# Minibinder mutants against YtrA

The target is the HTH-type transcriptional repressor YtrA from Bacillales.

Target sequence: MIVSIDYESDTPLYTQLYDEIVRGIASGRLESGENLPSVRSLAGDLGINLHTVNKTYQLLKQEGFVHIHRQKGAVVQPAGSLPVTDAFRTRMERQLESLASEALCRSMREEEFLERCRSAYRSIRPQARDTHEGGRER

Starting binder sequence: SFKERLKRNKERVEELAPIADYLLDNIMSITDDEKEQDELLDPLSVMDKDIGEYFKSDDDELKDILAKRIEENFPKALEKLKKIQ

Folding the sequences together gives this model.
């Protein structure tokens, strides 16, 4: 599994790893039913502490992104099966408010802020191989 | 003797390595409590590092030190495991 970690960042490593795995699931790079590497294998591959990877996998399990199977380890769950919870909405609003506040202080126009949000969403979601975007007629 | 201790160490490390591997590979199945997982990982992570270094080394003095540390950490892992059960 290929993930990008910034060892010099102020962002905790387990947060970075969590975000990278969620991005992989959201984009379809990590498919439903796929096994994540063992905690030990991933920690070795990335050169990071076993506790960090274990904490990441525990958070993924807690949020419903993976299920811990006795024989297969951490198994990716269907992305579309996760509810938009009140807890997630509250967390999302708080983070958006923080970003919007800084954008306003830096004189970013609302139109640009919204377009950056849209761009990020589109860059992550799986590309349709279907008739809607792949140069197909309606 | 030192030679006899090295032989016993080798047998013991070879016995403990697969047990440590199993516990590490199954830690989230053993418990779903993060604090219990961290407490179990503390001795297991030290063991994992020392076991790896043990099998890579040709230095008998170093291997003797590593084997002693592996043996010291195993009861700590068992103590944490007992508290979970």
């Amino acid at each position: 599994m290929i993930v990008s970690i910034d060892y010099e960042s102020d962002t905790p490593l387990y947060t970075q790893l969590y975000d990278e795995i969620v991005r992989g699931i959201a984009s379809g790079r990590l498919e439903s039913g796929e096994n994540l590497p063992s905690v030990r294998s991933l920690a070795g591959d990335l050169g990071i502490n076993l506790h960090t990877v274990n904490k990441t996998y525990q958070l993924l399990k807690q949020e419903g992104f993976v299920h811990i199977h006795r024989q297969k380890g951490a198994v990716v769950q269907p992305a579309g099966s996760l509810p938009v919870t009140d807890a997630f909405r509250t967390r999302m609003e708080r983070q958006l408010e923080s970003l919007a506040s800084e954008a306003l202080c830096r004189s970013m126009r609302e139109e640009e802020f919204l377009e950056r949000c849209r761009s990020a969403y589109r860059s992550i979601r799986p590309q349709a191989r279907d008739t809607h975007e792949g140069g197909r007629e309606r | 003797s030192f030679k006899e201790r090295l032989k016993r160490n080798k047998e013991r490390v070879e016995e403990l390595a697969p047990i440590a591997d199993y516990l590490l590979d199954n830690i989230m199945s053993i418990t779903d409590d993060e604090k219990e997982q961290d407490e179990l990982l503390d001795p297991l992570s030290v063991m994992d590092k020392d076991i790896g270094e043990y099998f890579k080394s040709d230095d008998d003095e170093l291997k003797d030190i590593l084997a002693k540390r592996i043996e010291e950490n195993f009861p700590k892992a068992l103590e944490k495991l007992k508290k979970i059960q």

All structures and binding outcomes here are model predictions, with nothing measured in the lab.

## 1. S29I and L41S

Note on S29I with L41S: predicted binding drops sharply relative to the starting design, which remains the parent (the best design so far). Binder L41, on helix 2, rests against target L50, H51 and N54, while S29, on helix 1, only grazes target I68 and R70. The mutant has no reliable pose. Lost leucine packing is a likely cause, although the two mutations are not separated.

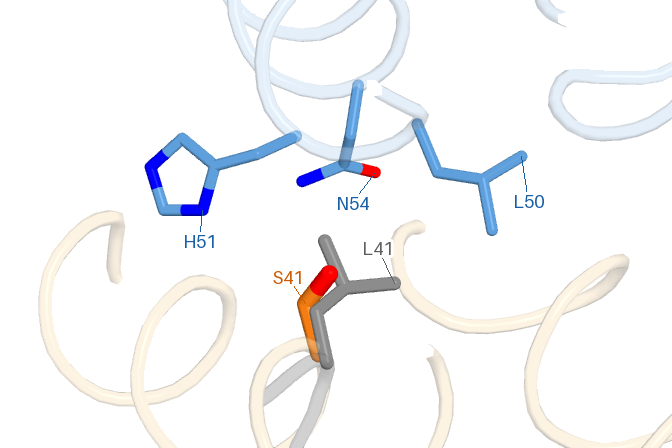
L41S, with the old side chain in gray, the new one in orange and target L50, H51 and N54 in blue. Each close-up shows one of several predicted models, with close polar atoms joined by dashes; only those that persist from model to model count as bonds in the text.

## 2. L41T

Mutant L41T has greatly diminished predicted binding. Changing this position alone leaves the model unable to place the binder confidently. Threonine is shorter and more polar than leucine, and probably cannot fill the space against target L50, H51 and N54.

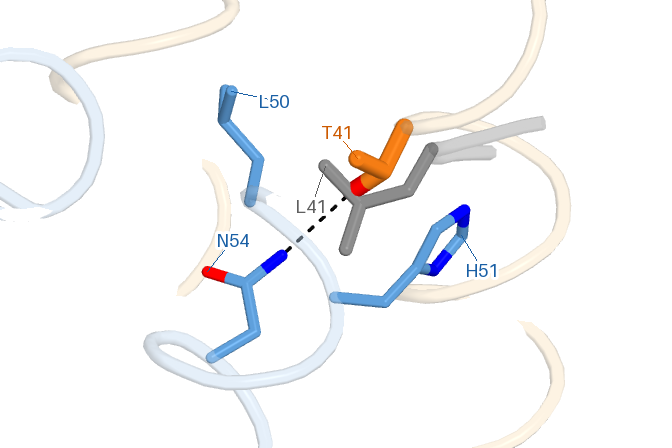
L41T beside target L50, H51 and N54.

## 3. Q37H

Introducing Q37H into the binder lowers its predicted affinity substantially. In the parent, Q37 on helix 2 hydrogen-bonds to target N54 and Q58. No dependable complex emerges with histidine, whose ring may not match the reach and geometry of the flexible glutamine amide.

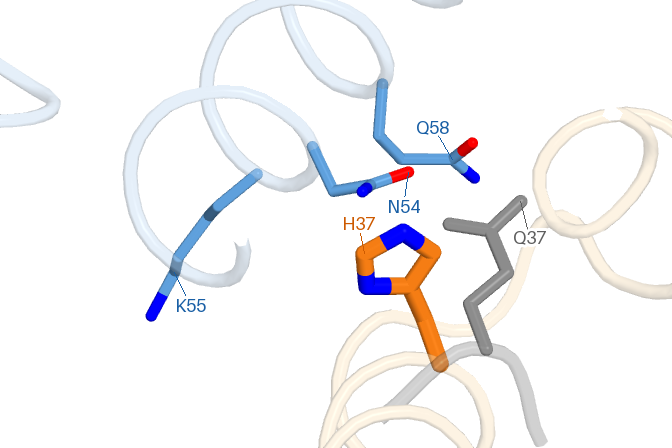
Q37H with target N54, K55 and Q58.

## 4. D21Y and S45L

D21Y with S45L: modelled binding deteriorates severely versus the parent. Binder D21, on helix 1, forms a salt bridge with target R40, and S45, on helix 2, sits against target L50. The mutant's placement is uncertain. Tyrosine removes a complementary charge and leucine adds bulk, so either could be responsible.

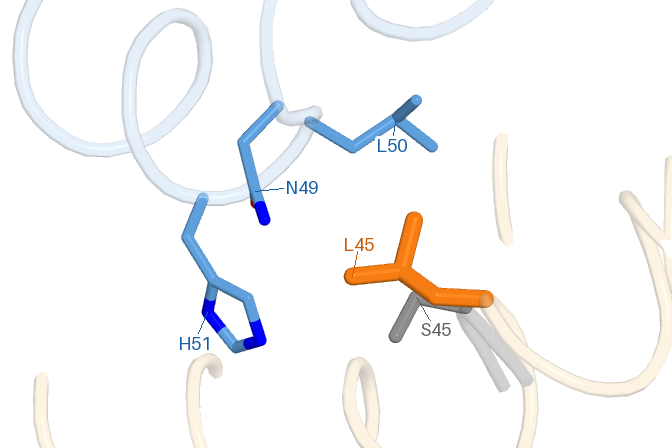
S45L near target N49, L50 and H51.

## 5. L24I

Note on L24I: predicted binding goes up. On helix 1, L24 only brushes target R40 and L50, whereas I24 packs against both. Moving the side-chain branch closer to the backbone seems to give a better fit without adding size. This mutant becomes the parent.

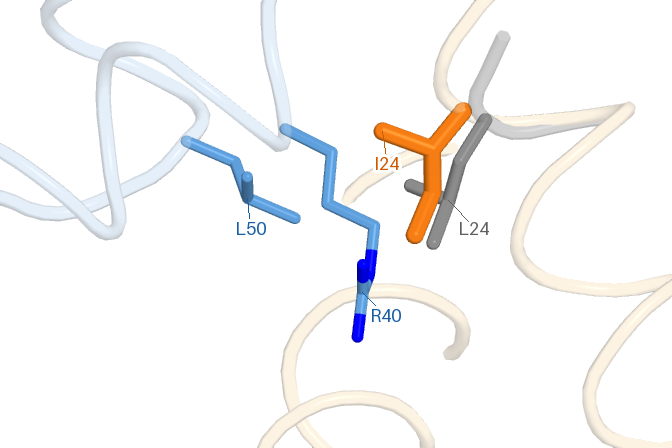
L24I next to target R40 and L50.

## 6. D25I and Q37S

The D25I, Q37S mutant shows much weaker computed binding. The parent has hydrogen bonds from D25, on helix 1, to target S38, and from Q37 to target N54 and Q58. The mutant cannot be positioned reliably. An isoleucine side chain cannot hydrogen-bond, and serine is probably too short to stand in for glutamine, so both may contribute.

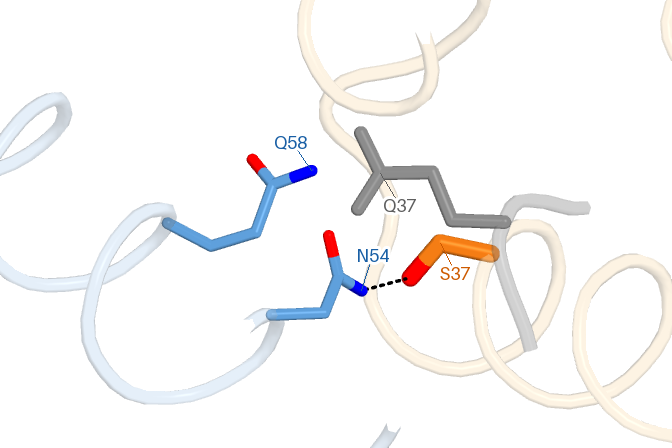
Q37S with target N54 and Q58.

## 7. D48N

Introducing D48N raises the binder's predicted affinity. This helix 2 residue gives up its salt bridge with target R40, but still lies against that arginine and now meets target L50 too. Meanwhile, binder D25 gains a salt bridge to R40, which plausibly offsets the lost one. N48 is carried forward.

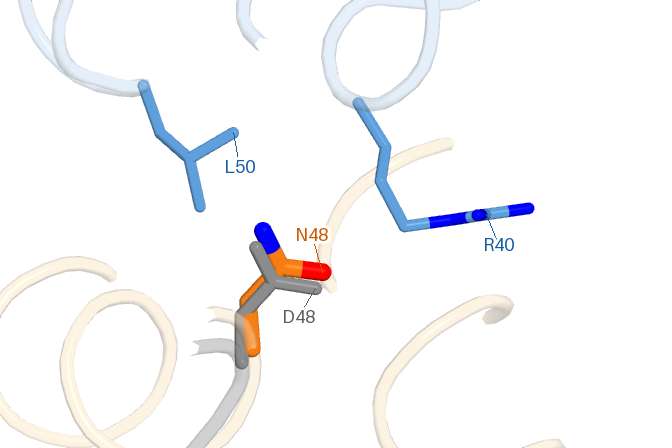
D48N beside target R40 and L50.

## 8. D38Q

D38Q: predicted binding holds roughly steady versus the parent. On helix 2, D38 already packs against target H51 and makes a backbone hydrogen bond to it. Glutamine keeps both and adds a bond to the H51 backbone, while binder D42 gains a backbone bond to the same histidine. These extra contacts bring no clear benefit, and the parent keeps D38.

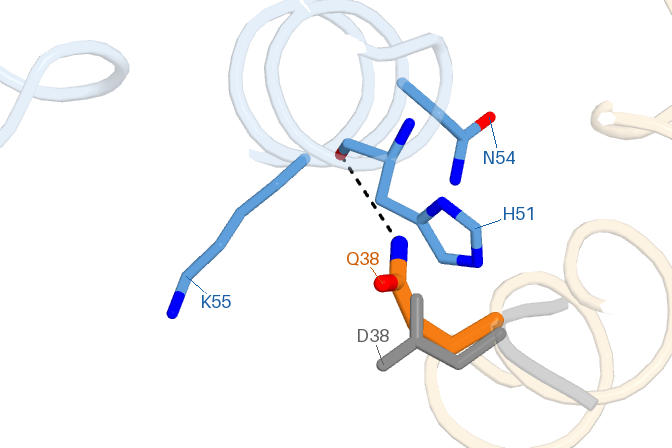
D38Q with target H51, N54 and K55.

## 9. M28H

Mutant M28H has strongly diminished binding in the model. Binder M28, on helix 1, nestles against target Y57, Q58 and I68. Histidine retains these neighbours and adds packing and a hydrogen bond with target N54, so the contacts alone do not explain the drop. Burying a polar ring in place of methionine may cost more than the bond returns.

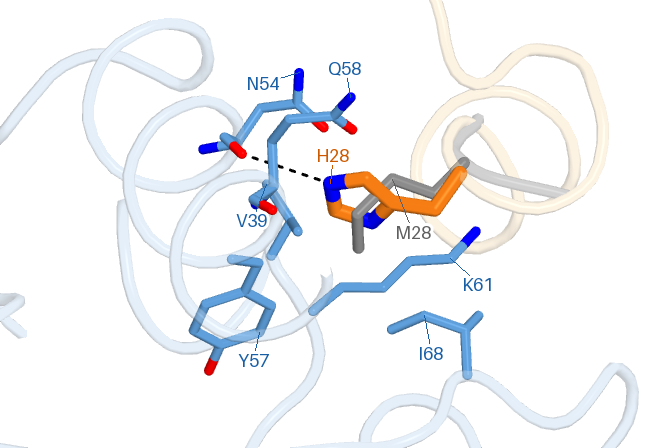
M28H among target N54, Y57, Q58 and I68.

## 10. E34K and L41R

Introducing E34K and L41R cuts predicted affinity steeply. The parent's E34, on helix 2, forms a salt bridge with target K55, and its L41 covers target L50, H51 and N54. The mutant yields no trustworthy pose. Lysine could repel K55, and arginine could force a bulky charge into the leucine's site, but their shares are unknown.

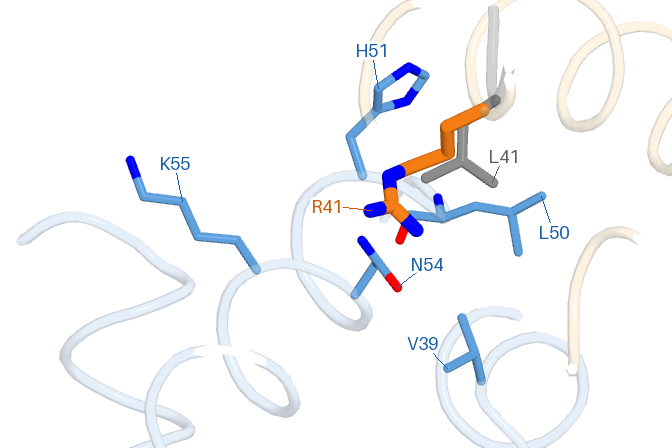
L41R overlaid on the parent's pose, with target L50, H51, N54 and K55.

## 11. D25N and I27T

D25N with I27T: computed binding improves over the parent. Binder D25 has a salt bridge to target R40 and a hydrogen bond to its backbone. N25 loses the salt bridge, but bonds to the backbones of both target V39 and R40 and leans on target S38. Also on helix 1, position 27 only skims target N54 before and after. Elsewhere, binder N48 loses its packing on target L50.

The added backbone bond suggests N25 matters more, though neither mutation is tested alone. Both enter the parent.

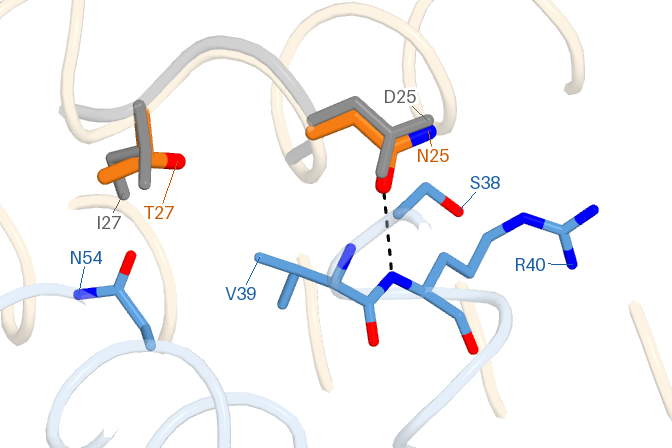
D25N and I27T with target S38, V39, R40 and N54.

## 12. M28Q

Note on M28Q: predicted binding falls a long way. Glutamine keeps methionine's contacts with target Y57, Q58 and I68, and adds hydrogen bonds to target N54 and to the backbones of N54 and Q58. As with histidine, more hydrogen bonds accompany a poorer result, suggesting that this site prefers a nonpolar occupant.

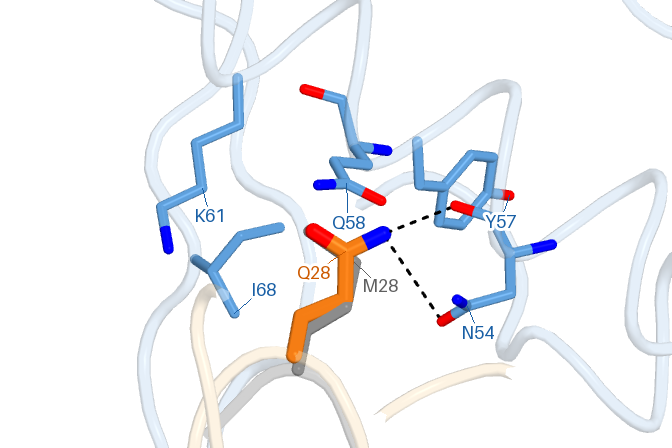
M28Q among target N54, Y57, Q58, K61 and I68.

## 13. N25Y and T27S

The N25Y, T27S mutant is predicted to bind far more weakly. The parent's N25 bonds to the backbone of target V39 and R40, while its T27 hardly reaches target N54. With no convincing pose for the mutant, the cause is uncertain, but tyrosine may be too large to replace that close-fitting amide.

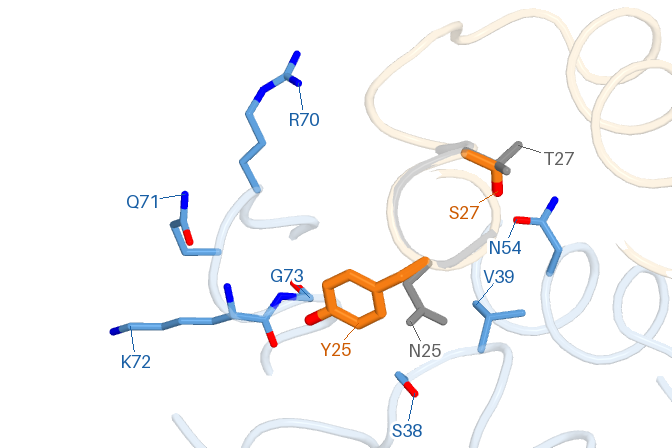
N25Y and T27S overlaid on the parent's pose, near target S38, V39, N54 and R70.

## 14. M28R

Introducing M28R greatly lowers the expected affinity. The model no longer settles on a binding mode. A long, charged side chain probably suits the surface around target Y57 and I68 poorly, in line with the histidine and glutamine results.

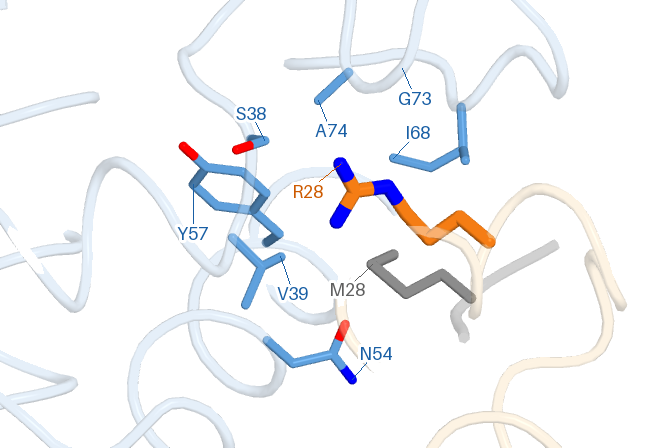
M28R with target V39, N54, Y57 and I68.

## 15. D42N and S45F

D42N with S45F: predicted binding deteriorates sharply versus the parent. On helix 2, D42 hydrogen-bonds to target H51, and S45 lightly touches target L50 and H51. The mutant complex is too uncertain to interpret. Phenylalanine might crowd the interface, or asparagine might weaken the bond to H51.

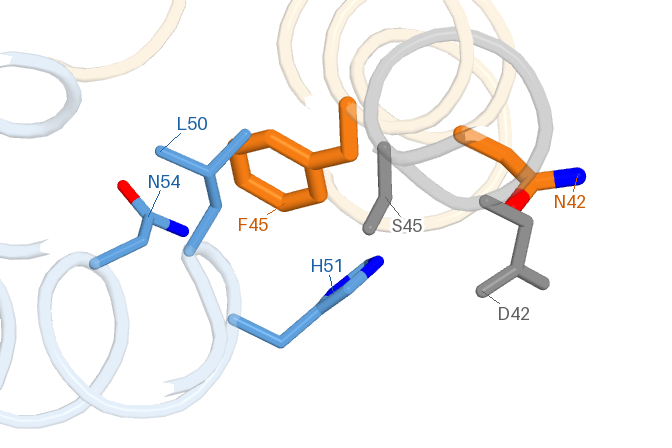
D42N and S45F beside target L50, H51 and N54.

## 16. M28I and S29L

Note on M28I with S29L: modelled binding goes up. Binder I28 keeps the packing against target Y57, Q58 and I68 and extends it to N54 and K61. Binder L29 lies against target I68 and R70, which serine scarcely reaches. Broader nonpolar coverage is a reasonable explanation, but the credit belongs to the pair. Both mutations are carried forward.

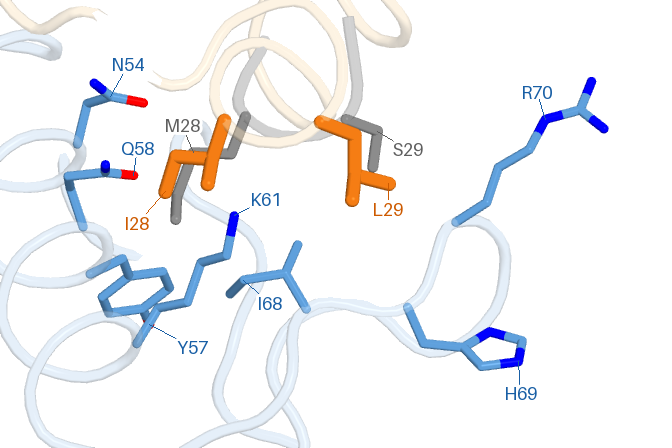
M28I and S29L with target N54, Y57, Q58, K61, I68 and R70.

## 17. D32H and Q37M

The D32H, Q37M mutant has heavily diminished predicted binding. Binder D32, in the loop between helices 1 and 2, makes a salt bridge with target K61 and a backbone hydrogen bond to target Q58; histidine only grazes them. Binder M37 rests on Q58 but loses glutamine's hydrogen bonds to target N54 and Q58. These losses apparently outweigh the packing that binder N48 regains on target L50, and the parent stands.

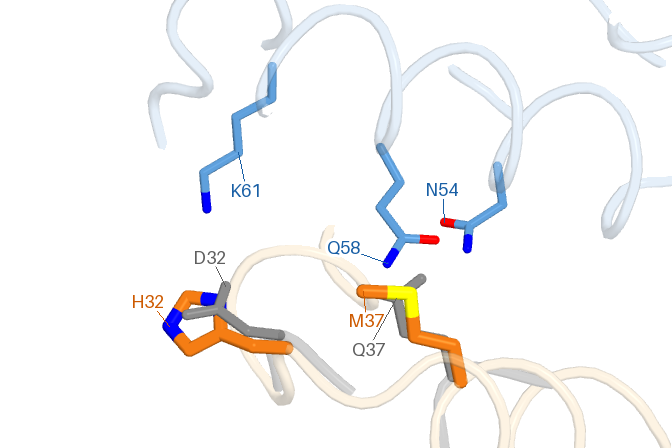
D32H and Q37M near target N54, Q58 and K61.

## Final design

Mutant 16 is the best overall, carrying L24I, D25N, I27T, M28I, S29L and D48N. Its interface is confidently modelled, and its predicted binding is far better than the starting design's.

Final sequence: SFKERLKRNKERVEELAPIADYLINNTILITDDEKEQDELLDPLSVMNKDIGEYFKSDDDELKDILAKRIEENFPKALEKLKKIQ

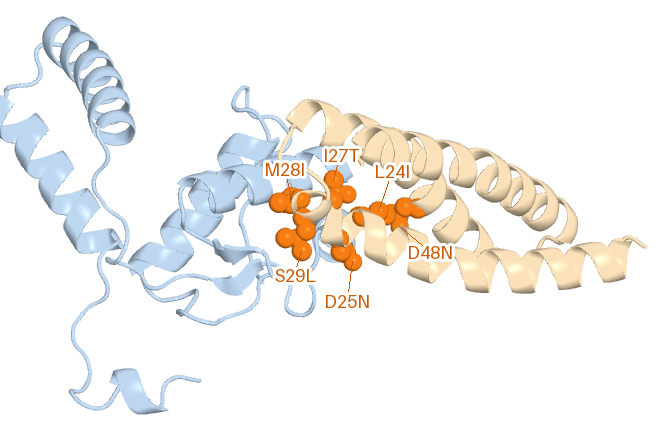
The final complex, with the target in pale blue, the binder in pale orange and side chains that differ from the start as orange spheres.

## What YtrA wants from a binder

The predictions favor aliphatic side chains at the main packing sites: binder L41 against target L50, H51 and N54; binder I24 against target V39, R40 and L50; and the binder pair I28 and L29 across target Y57, I68 and R70.

They also favor well-matched polar groups. Amides fit at binder Q37, bridging target N54 and Q58, and at binder N25, facing the backbone of target V39 and R40. The best design keeps acidic D21, D32 and E34 opposite target R40, K61 and K55, respectively, and D42 opposite target H51, although these four are only mutated in double mutants. Charge is not needed everywhere: binder position 48 does better with asparagine, and position 38 tolerates glutamine.

The predictions disfavor small polar residues at binder position 41, polar or charged residues at 28 even when they add hydrogen bonds, and loss of the amide at 37. Bulky residues at 25 or 45 and arginine at 41 also look risky, though that evidence comes only from paired mutations.